Side-chain edits in an antibody Fv modelled against a cytoplasmic protein

The target is a cytoplasmic protein, or possibly one domain of it: MDQQQLIDAVNQVMPFGKYAGRRLLELPEPYLVWFHQQGFPKGKLGEQLALIYEVKLNGLEAMLKPLLK

The starting Fv has these heavy (VH) and light (VL) variable domains: VH: QVQLVQSGAEVKKPGSSVKVSCKASGYAFLHYVTSWVRQAPGQGLEWIGGILPKYGIINYNAKFQGRVTITVDKSTTTAYMELSSLRSEDTAVYFCARLERQGKTHVLGVWGQGTTVTVSS VL: DIQMTQSPSSLSASVGDRVTITCKASQSISNSLAWYQQKPGKAPKFLIYAASSRPSGVPDRFSGSGSGTDFTLTISSLQPEDFATYFCQQSYTLPLTFGQGTKLEIK

The predicted pose of the binder on its target:
Amino acid sequence: MDQQQLIDAVNQVMPFGKYAGRRLLELPEPYLVWFHQQGFPKGKLGEQLALIYEVKLNGLEAMLKPLLK
Amino acid sequence: QVQLVQSGAEVKKPGSSVKVSCKASGYAFLHYVTSWVRQAPGQGLEWIGGILPKYGIINYNAKFQGRVTITVDKSTTTAYMELSSLRSEDTAVYFCARLERQGKTHVLGVWGQGTTVTVSS
Amino acid sequence: DIQMTQSPSSLSASVGDRVTITCKASQSISNSLAWYQQKPGKAPKFLIYAASSRPSGVPDRFSGSGSGTDFTLTISSLQPEDFATYFCQQSYTLPLTFGQGTKLEIK
């Protein structure tokens, strides 16, 4: 995975739901867990949500925070 | 069942490199960080770095940045750690370990048996 | 980096004793603290996570306490198999860091 894909995922804005308007990295972990249980949306947004979920689950969030814009 | 099996002991000269392997089995290798930790004789534990294989996301301890390379082979579920420009103080047992989430914290829950690397003239 | 300092570095005790090992973090780590046991020639084995939580399979004589910077591992009644080296480890931030270890020896 290249660095631009990470930058894009971190800065993607959630387009719907309870936390619409937040960047994906800033979504609460319980909300991402809920998506994992229900299934992530299809397409690029769903792939980005899955990436952010995996990063938070594995304690790697600190390495992505500098990519926030 | 869930296990990490490491390559055998190595004796190396100063200035050379070593590459240690860590074969994972019995779990979803792609979804867990594989960490590398070393222990010099009679000393404590030192985290070297880790990799999340699904995305190729790597984090190195800054102390080893520039000398260490961590890689994976997804098809064989094997992680590798290569340490270059070896010095006598790199003599240690090198462990791989699976980082696990427990509650909101993380632990190294599954460990390889260790690989002794001796650096001597 | 967050420094972890254990005390004592070694101690001698008898079977049946209550022993206490402490760990201090150089800054608050909330409850992001694990304890490990290591026997000679073996890999570490985790005993306690989240400062005080014991996973299944770990005997109830092992307990952990603390939060913030000061943490304690207690063995309530020492058994022959408990003679080992014990490490604390923080997972609050990367790099993961460990205490220097406490060697527990039979008296």
């Amino acid at each position: 995975m290249d660095q631009q894909q990470l930058i894009d995922a971190v800065n993607q804005v959630m387009p719907f739901g309870k936390y619409a308007g937040r960047r994906l990295l800033e979504l609460p972990e319980p909300y991402l867990v809920w998506f994992h249980q229900q299934g992530f949306p299809k397409g690029k947004l769903g792939e980005q949500l899955a990436l952010i979920y995996e990063v938070k689950l594995n304690g790697l969030e600190a390495m992505l925070k500098p990519l926030l814009k | 069942q869930v296990q990490l099996v490491q390559s055998g002991a190595e004796v190396k000269k100063p200035g050379s490199s070593v590459k240690v392997s860590c074969k994972a089995s019995g779990y979803a290798f792609l979804h867990y960080v594989t960490s590398w930790v070393r222990q010099a004789p009679g000393q404590g534990l030192e985290w070297i770095g880790g990799i999340l294989p699904k995305y190729g996301i790597i984090n190195y301890n800054a102390k080893f940045q520039g000398r260490v390379t961590i890689t994976v082979d997804k098809s064989t579920t094997t992680a590798y750690m290569e340490l270059s420009s070896l010095r006598s103080e790199d003599t240690a047992v090198y462990f791989c370990a699976r980082l696990e989430r427990q509650g909101k914290t993380h632990v190294l829950g599954v460990w390889g048996q260790g690989t002794t690397v001796t650096v001597s003239s | 980096d967050i420094q972890m300092t254990q005390s004592p570095s070694s101690l001698s005790a008898s079977v049946g004793d209550r022993v206490t090992i402490t760990c201090k973090a150089s800054q608050s780590i909330s409850n992001s603290l694990a304890w490990y046991q290591q026997k000679p020639g073996k890999a570490p084995k985790f005993l306690i996570y989240a400062a005080s939580s014991r996973p299944s399979g770990v005997p109830d004589r092992f307990s952990g306490s603390g939060s913030g910077t000061d943490f304690t591992l207690t063995i309530s009644s020492l058994q022959p198999e408990d003679f080992a080296t014990y490490f604390c480890q923080q997972s609050y931030t990367l790099p993961l860091t460990f205490g220097q270890g406490t060697k527990l020896e039979i008296k």

The site is largely helical and centres on target residues A50 to M63, joined by M1, L6 and E29. Numbering is sequential along each chain, and residues without a VH or VL label belong to the target. All structures and outcomes here are computed, so they are plausible expectations that no measurement has confirmed.

At the start, the backbones of VH H31 and VH V33 in CDR-H1 hydrogen-bond to target N58. VH H31 also bonds to E54, and VH V33 rests against N58 and L60. CDR-H2 covers mostly nonpolar surface, with VH L52 on L60, VH Y55 on M1, L51 and E54, and VH I57 on L6 and M63. In CDR-H3, VH R101 forms a salt bridge with E29 and bonds to the K56 backbone, while VH H106 lies against N58 and G59 and bonds to the backbone of target L57 and G59. Each design is built on and compared with the best so far, called the template.

The first design combines VH H106->F with VL N31->D, and predicted binding is weaker. Phenylalanine lacks the ring nitrogens that let histidine bond to the target backbone, while VL N31 in CDR-L1 has no stable contact to lose. The variant cannot be placed reliably, so the loss of those bonds is an inference.

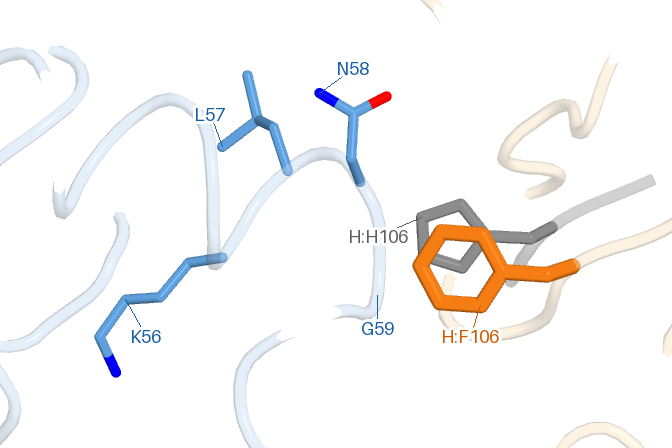
VH H106->F is shown near target K56 to G59, with the old side chain gray, the new one orange and the target residues blue. Throughout, dashed lines are the polar contacts of just the one model drawn; the text counts only contacts that most of the models share.

With VH Y55->M and VH R101->W, predicted binding is much weaker. The edits remove the ring covering M1, L51 and E54 and the positive charge paired with E29. Either loss could matter, and the new contacts are uncertain.

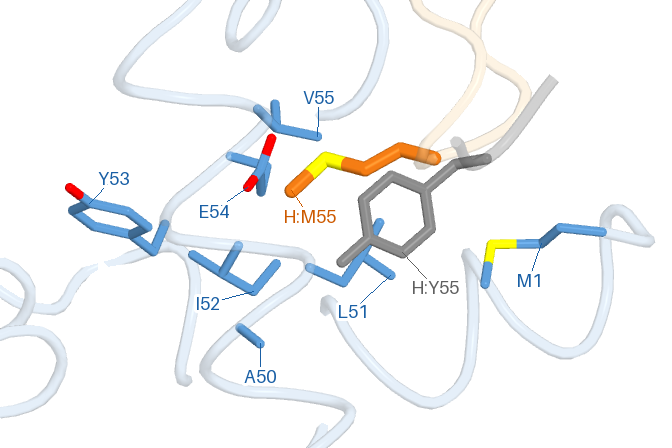
VH Y55->M is laid onto the template's pose near target M1, L51 and E54.

Pairing VH H31->F with VH I57->V also weakens predicted binding greatly. No dependable pose emerges, but phenylalanine cannot keep the side-chain hydrogen bond to E54, and the shorter valine may fall short of L6 and M63.

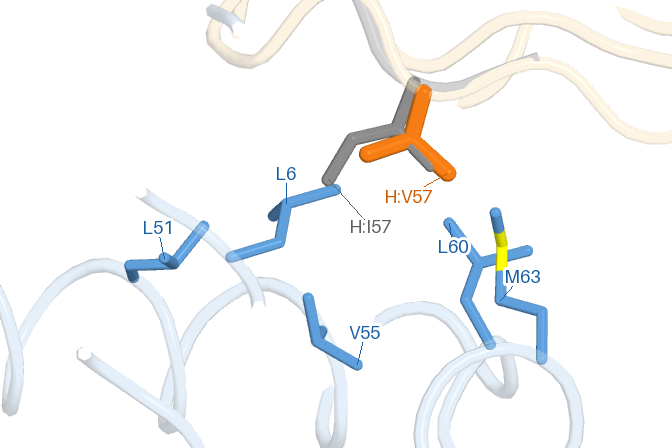
VH I57->V is overlaid on the template's pose beside target L6, L60 and M63.

VH I57->M with VH R101->Y gives weaker predicted binding. A flexible chain replaces the branched one against L6 and M63, and neutral tyrosine cannot form the E29 salt bridge. Where either new side chain settles is unclear.

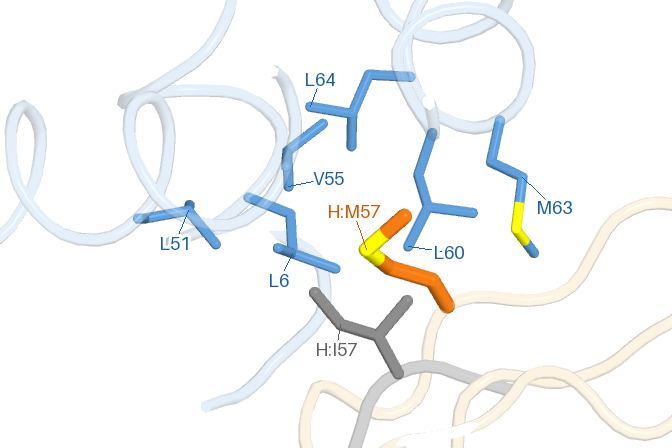
VH I57->M appears with target L6, L51, L60 and M63.

Predicted binding falls sharply with VH I57->Y and VH H106->Y. The first tyrosine may crowd L6 and M63, and the second may be too long to reproduce histidine's bonds to the target backbone. The modelled complex is too uncertain to confirm either idea.

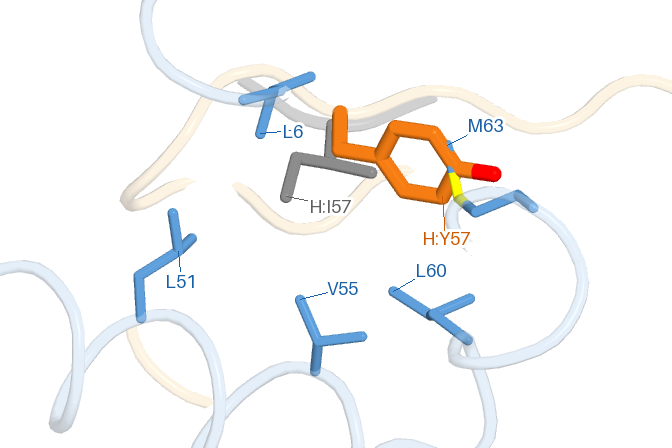
VH I57->Y is superimposed on the template's pose near target L6, V55 and M63.

The design carrying VH Y32->R and VH R101->Q is predicted to bind more weakly. VH Y32 only grazes N58, so the more obvious loss is the charge facing E29, which glutamine lacks despite being polar. Without a trustworthy pose, a cost from the new CDR-H1 arginine also remains possible.

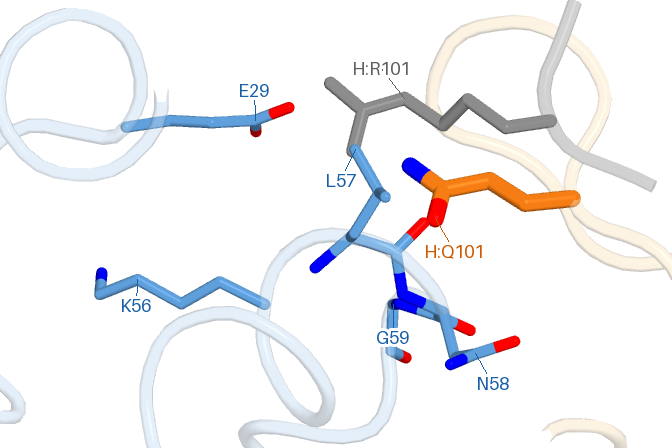
VH R101->Q is shown with target E29, K56 and L57.

Combining VH H31->Y and VH H106->E lowers predicted binding. Both edits replace hydrogen-bonding histidines, and the resulting arrangement is unresolved. Tyrosine may have the wrong reach for E54, while charged glutamate has no hydrogen to donate to backbone carbonyls around N58.

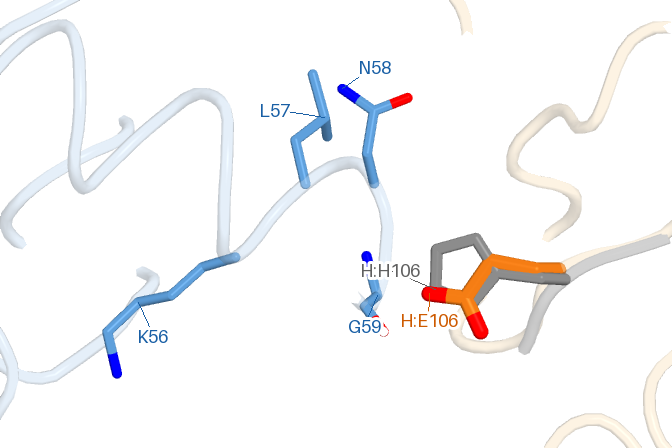
VH H106->E is laid onto the template's pose beside target K56 to G59.

With VH H31->L and VH V33->Q, binding is expected to be much weaker. Leucine gives up the bond to E54, and glutamine puts a longer, polar group where valine meets N58 and L60. This could also disturb the loop's backbone bonds to N58, although the model yields no firm placement.

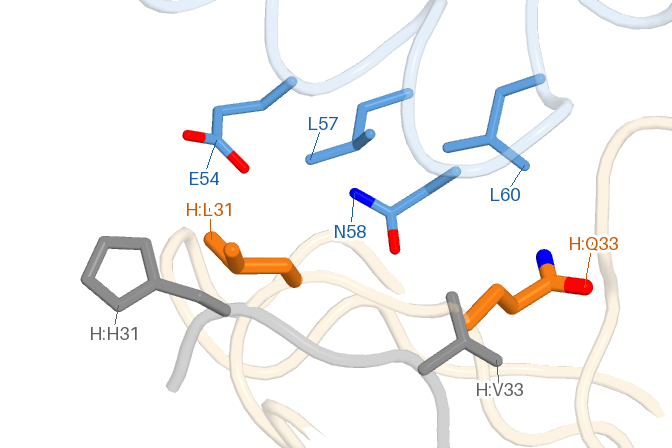
VH H31->L and VH V33->Q appear with target E54, N58 and L60.

VH Y55->L together with VH L99->I weakens predicted binding. The new leucine keeps the contact with L51 but loses M1 and E54. In CDR-H3, VH I99 sits against N58, which its predecessor only brushes. VH I57 also gains L60, and VH H106 gains a bond to the K56 backbone. The loss of tyrosine's broad coverage seems to outweigh these additions.

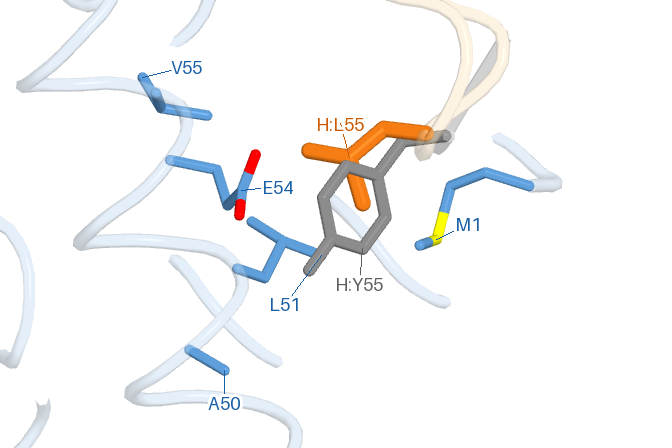
VH Y55->L is shown beside target M1, L51 and E54.

For VH Y55->V with VH H106->E, predicted binding is far weaker. Valine is probably too small to span M1, L51 and E54, and glutamate again removes a donor facing the target backbone. The variant has no well-defined pose against which to check this.

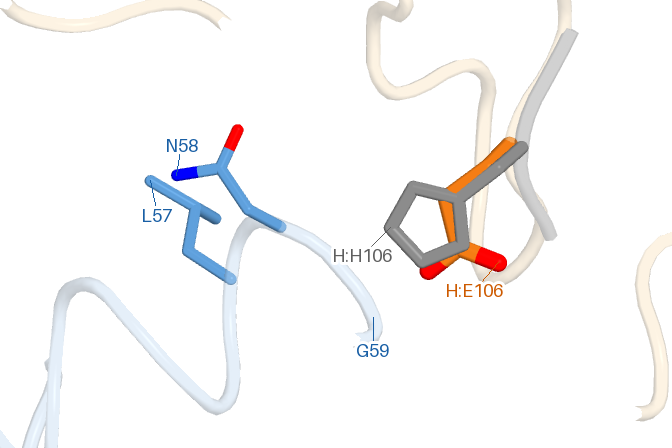
VH H106->E is overlaid on the template's pose near target L57, N58 and G59.

The combination of VH Y32->H and VH I57->L strengthens predicted binding, and this design becomes the template. Histidine grazes N58 just as tyrosine does, and leucine meets L6 and M63 just as isoleucine does. Different branching may suit that nonpolar patch, but the contacts do not explain the gain or show which edit supplies it.

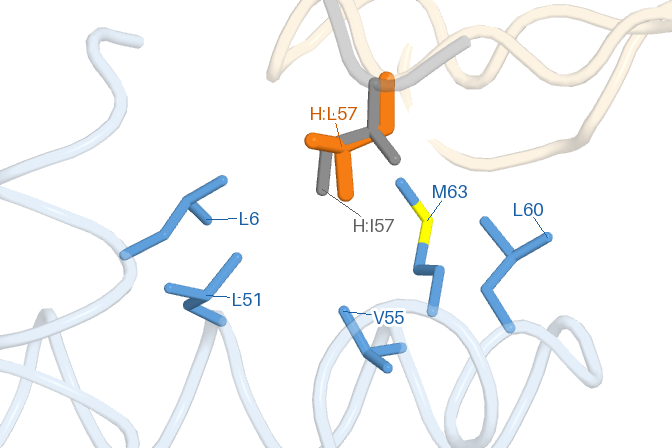
VH I57->L appears with target L6, L60 and M63.

With VH A28->N and VH L99->K, predicted binding is stronger, and both edits join the template. VH position 28 in CDR-H1 makes no lasting contact before or after. At VH position 99, a marginal contact becomes a hydrogen bond to the N58 backbone. Lysine's long chain ends in an amine suited to a carbonyl oxygen, making it the likelier contributor, though it is not tested alone.

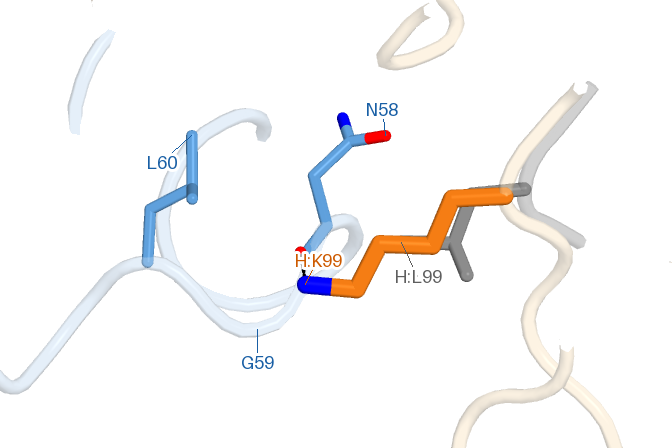
VH L99->K is shown near target N58, G59 and L60.

VH L57->Y plus VH R101->L makes predicted binding much weaker. In the template, VH L57 nestles against L6, L60 and M63, where tyrosine may be too bulky. Leucine at VH position 101 cannot pair with the charge on E29. The new contacts cannot be assigned reliably.

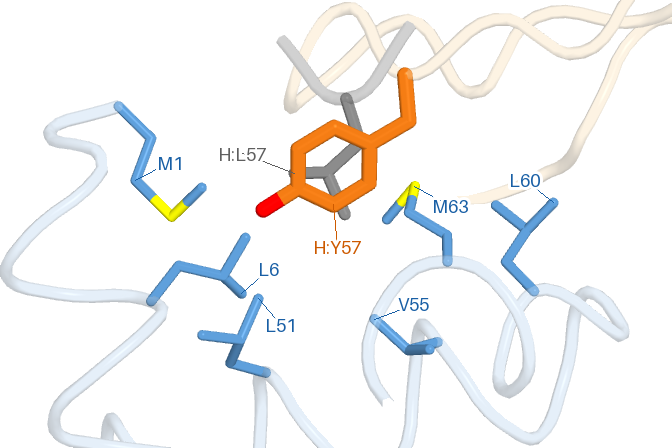
VH L57->Y appears among target L6, L51, L60 and M63.

Predicted binding drops steeply when the reversion VH K99->L accompanies VH H106->F. Leucine loses the bond to the N58 backbone and scarcely reaches that residue. Phenylalanine lies against target L57, N58 and G59 without histidine's hydrogen bonds, and VH R101 adds contact with target L57. Extra packing appears to be a poor substitute for polar bonds here.

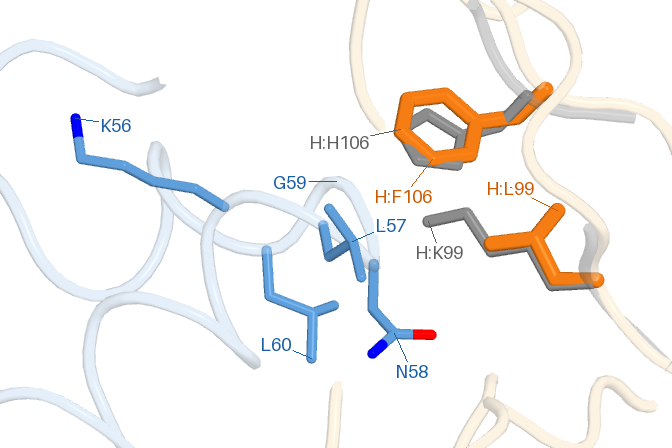
VH H106->F and VH K99->L are shown with target K56 to L60.

The edits VL S53->K and VL P95->V give stronger predicted binding and are carried into the template. Neither position, in CDR-L2 and CDR-L3 respectively, engages the target consistently before or after. However, VL L94 now lies against L60, A62 and M63, while VH L57 loses M63. Removing the neighbouring proline may let CDR-L3 settle onto this nonpolar surface, though the added lysine could also contribute.

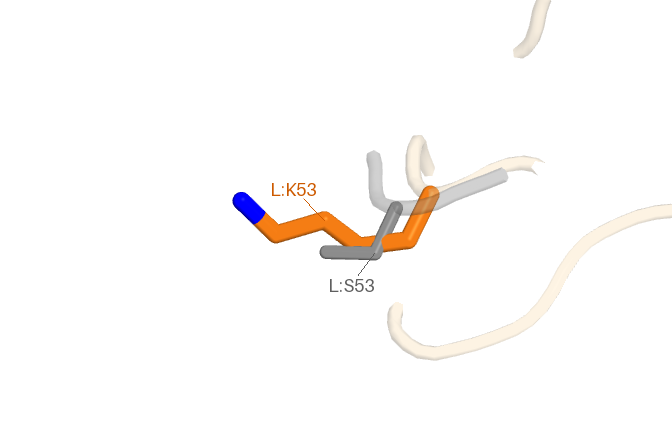
VL S53->K is shown with no target residue close enough to draw.

When VH H106->F is paired with VL P55->Y, predicted binding is weaker. Phenylalanine loses the bond to the target L57 backbone and only skims N58, G59 and L60. VH K99 trades its hydrogen bond for simple contact with N58, and the VH R101 salt bridge moves from E29 to E54. VL position 55 in CDR-L2 has no stable contact in either form, so the histidine replacement is the more likely cause.

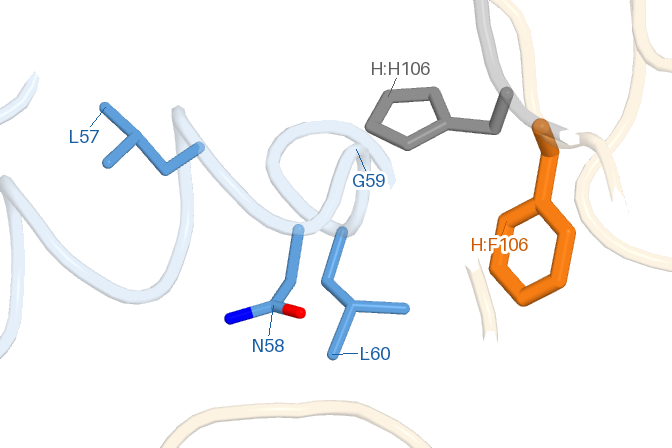
VH H106->F appears beside target L57, N58, G59 and L60.

The best design overall carries VH A28->N, VH Y32->H, VH I57->L, VH L99->K, VL S53->K and VL P95->V. Its predicted binding is much stronger than that of the starting Fv, and its interface is modelled with confidence.

Its sequence is: VH: QVQLVQSGAEVKKPGSSVKVSCKASGYNFLHHVTSWVRQAPGQGLEWIGGILPKYGLINYNAKFQGRVTITVDKSTTTAYMELSSLRSEDTAVYFCARKERQGKTHVLGVWGQGTTVTVSS VL: DIQMTQSPSSLSASVGDRVTITCKASQSISNSLAWYQQKPGKAPKFLIYAASKRPSGVPDRFSGSGSGTDFTLTISSLQPEDFATYFCQQSYTLVLTFGQGTKLEIK

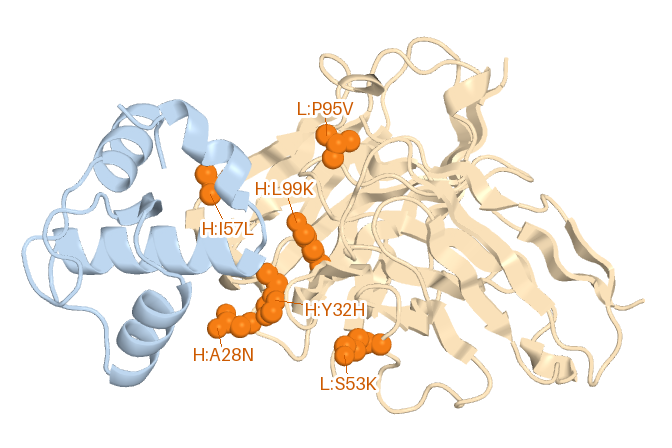
The final complex is shown with the target pale blue, the binder pale orange and the side chains that differ from the start as orange spheres.

The predictions favor a binder that surrounds target N58 and its neighbours with hydrogen bonds. VH H31 bonds to E54 and, like the compact VH V33, holds N58 through its own backbone. VH K99 and VH H106 offer side-chain donors to the backbone of target N58 and L57 respectively, and VH R101 supplies a positive charge for E29.

Beside this polar centre, they favor well-fitted nonpolar contacts: aromatic VH Y55 across M1, L51 and E54, aliphatic VH L52 on L60, VH L57 on L6, and VL L94 on L60, A62 and M63. VH N59 also touches M63. Positions outside the contact surface deserve attention too, since editing them can bring a neighbour into reach.

The predictions argue against replacing VH H31 or VH H106, neutralizing VH R101, removing the ring of VH Y55, or placing tyrosine at VH position 57 or glutamine at VH position 33. Because every edit comes paired with another, these preferences are inferences, best supported at VH positions 101 and 106, where varied replacements consistently accompany weaker predicted binding.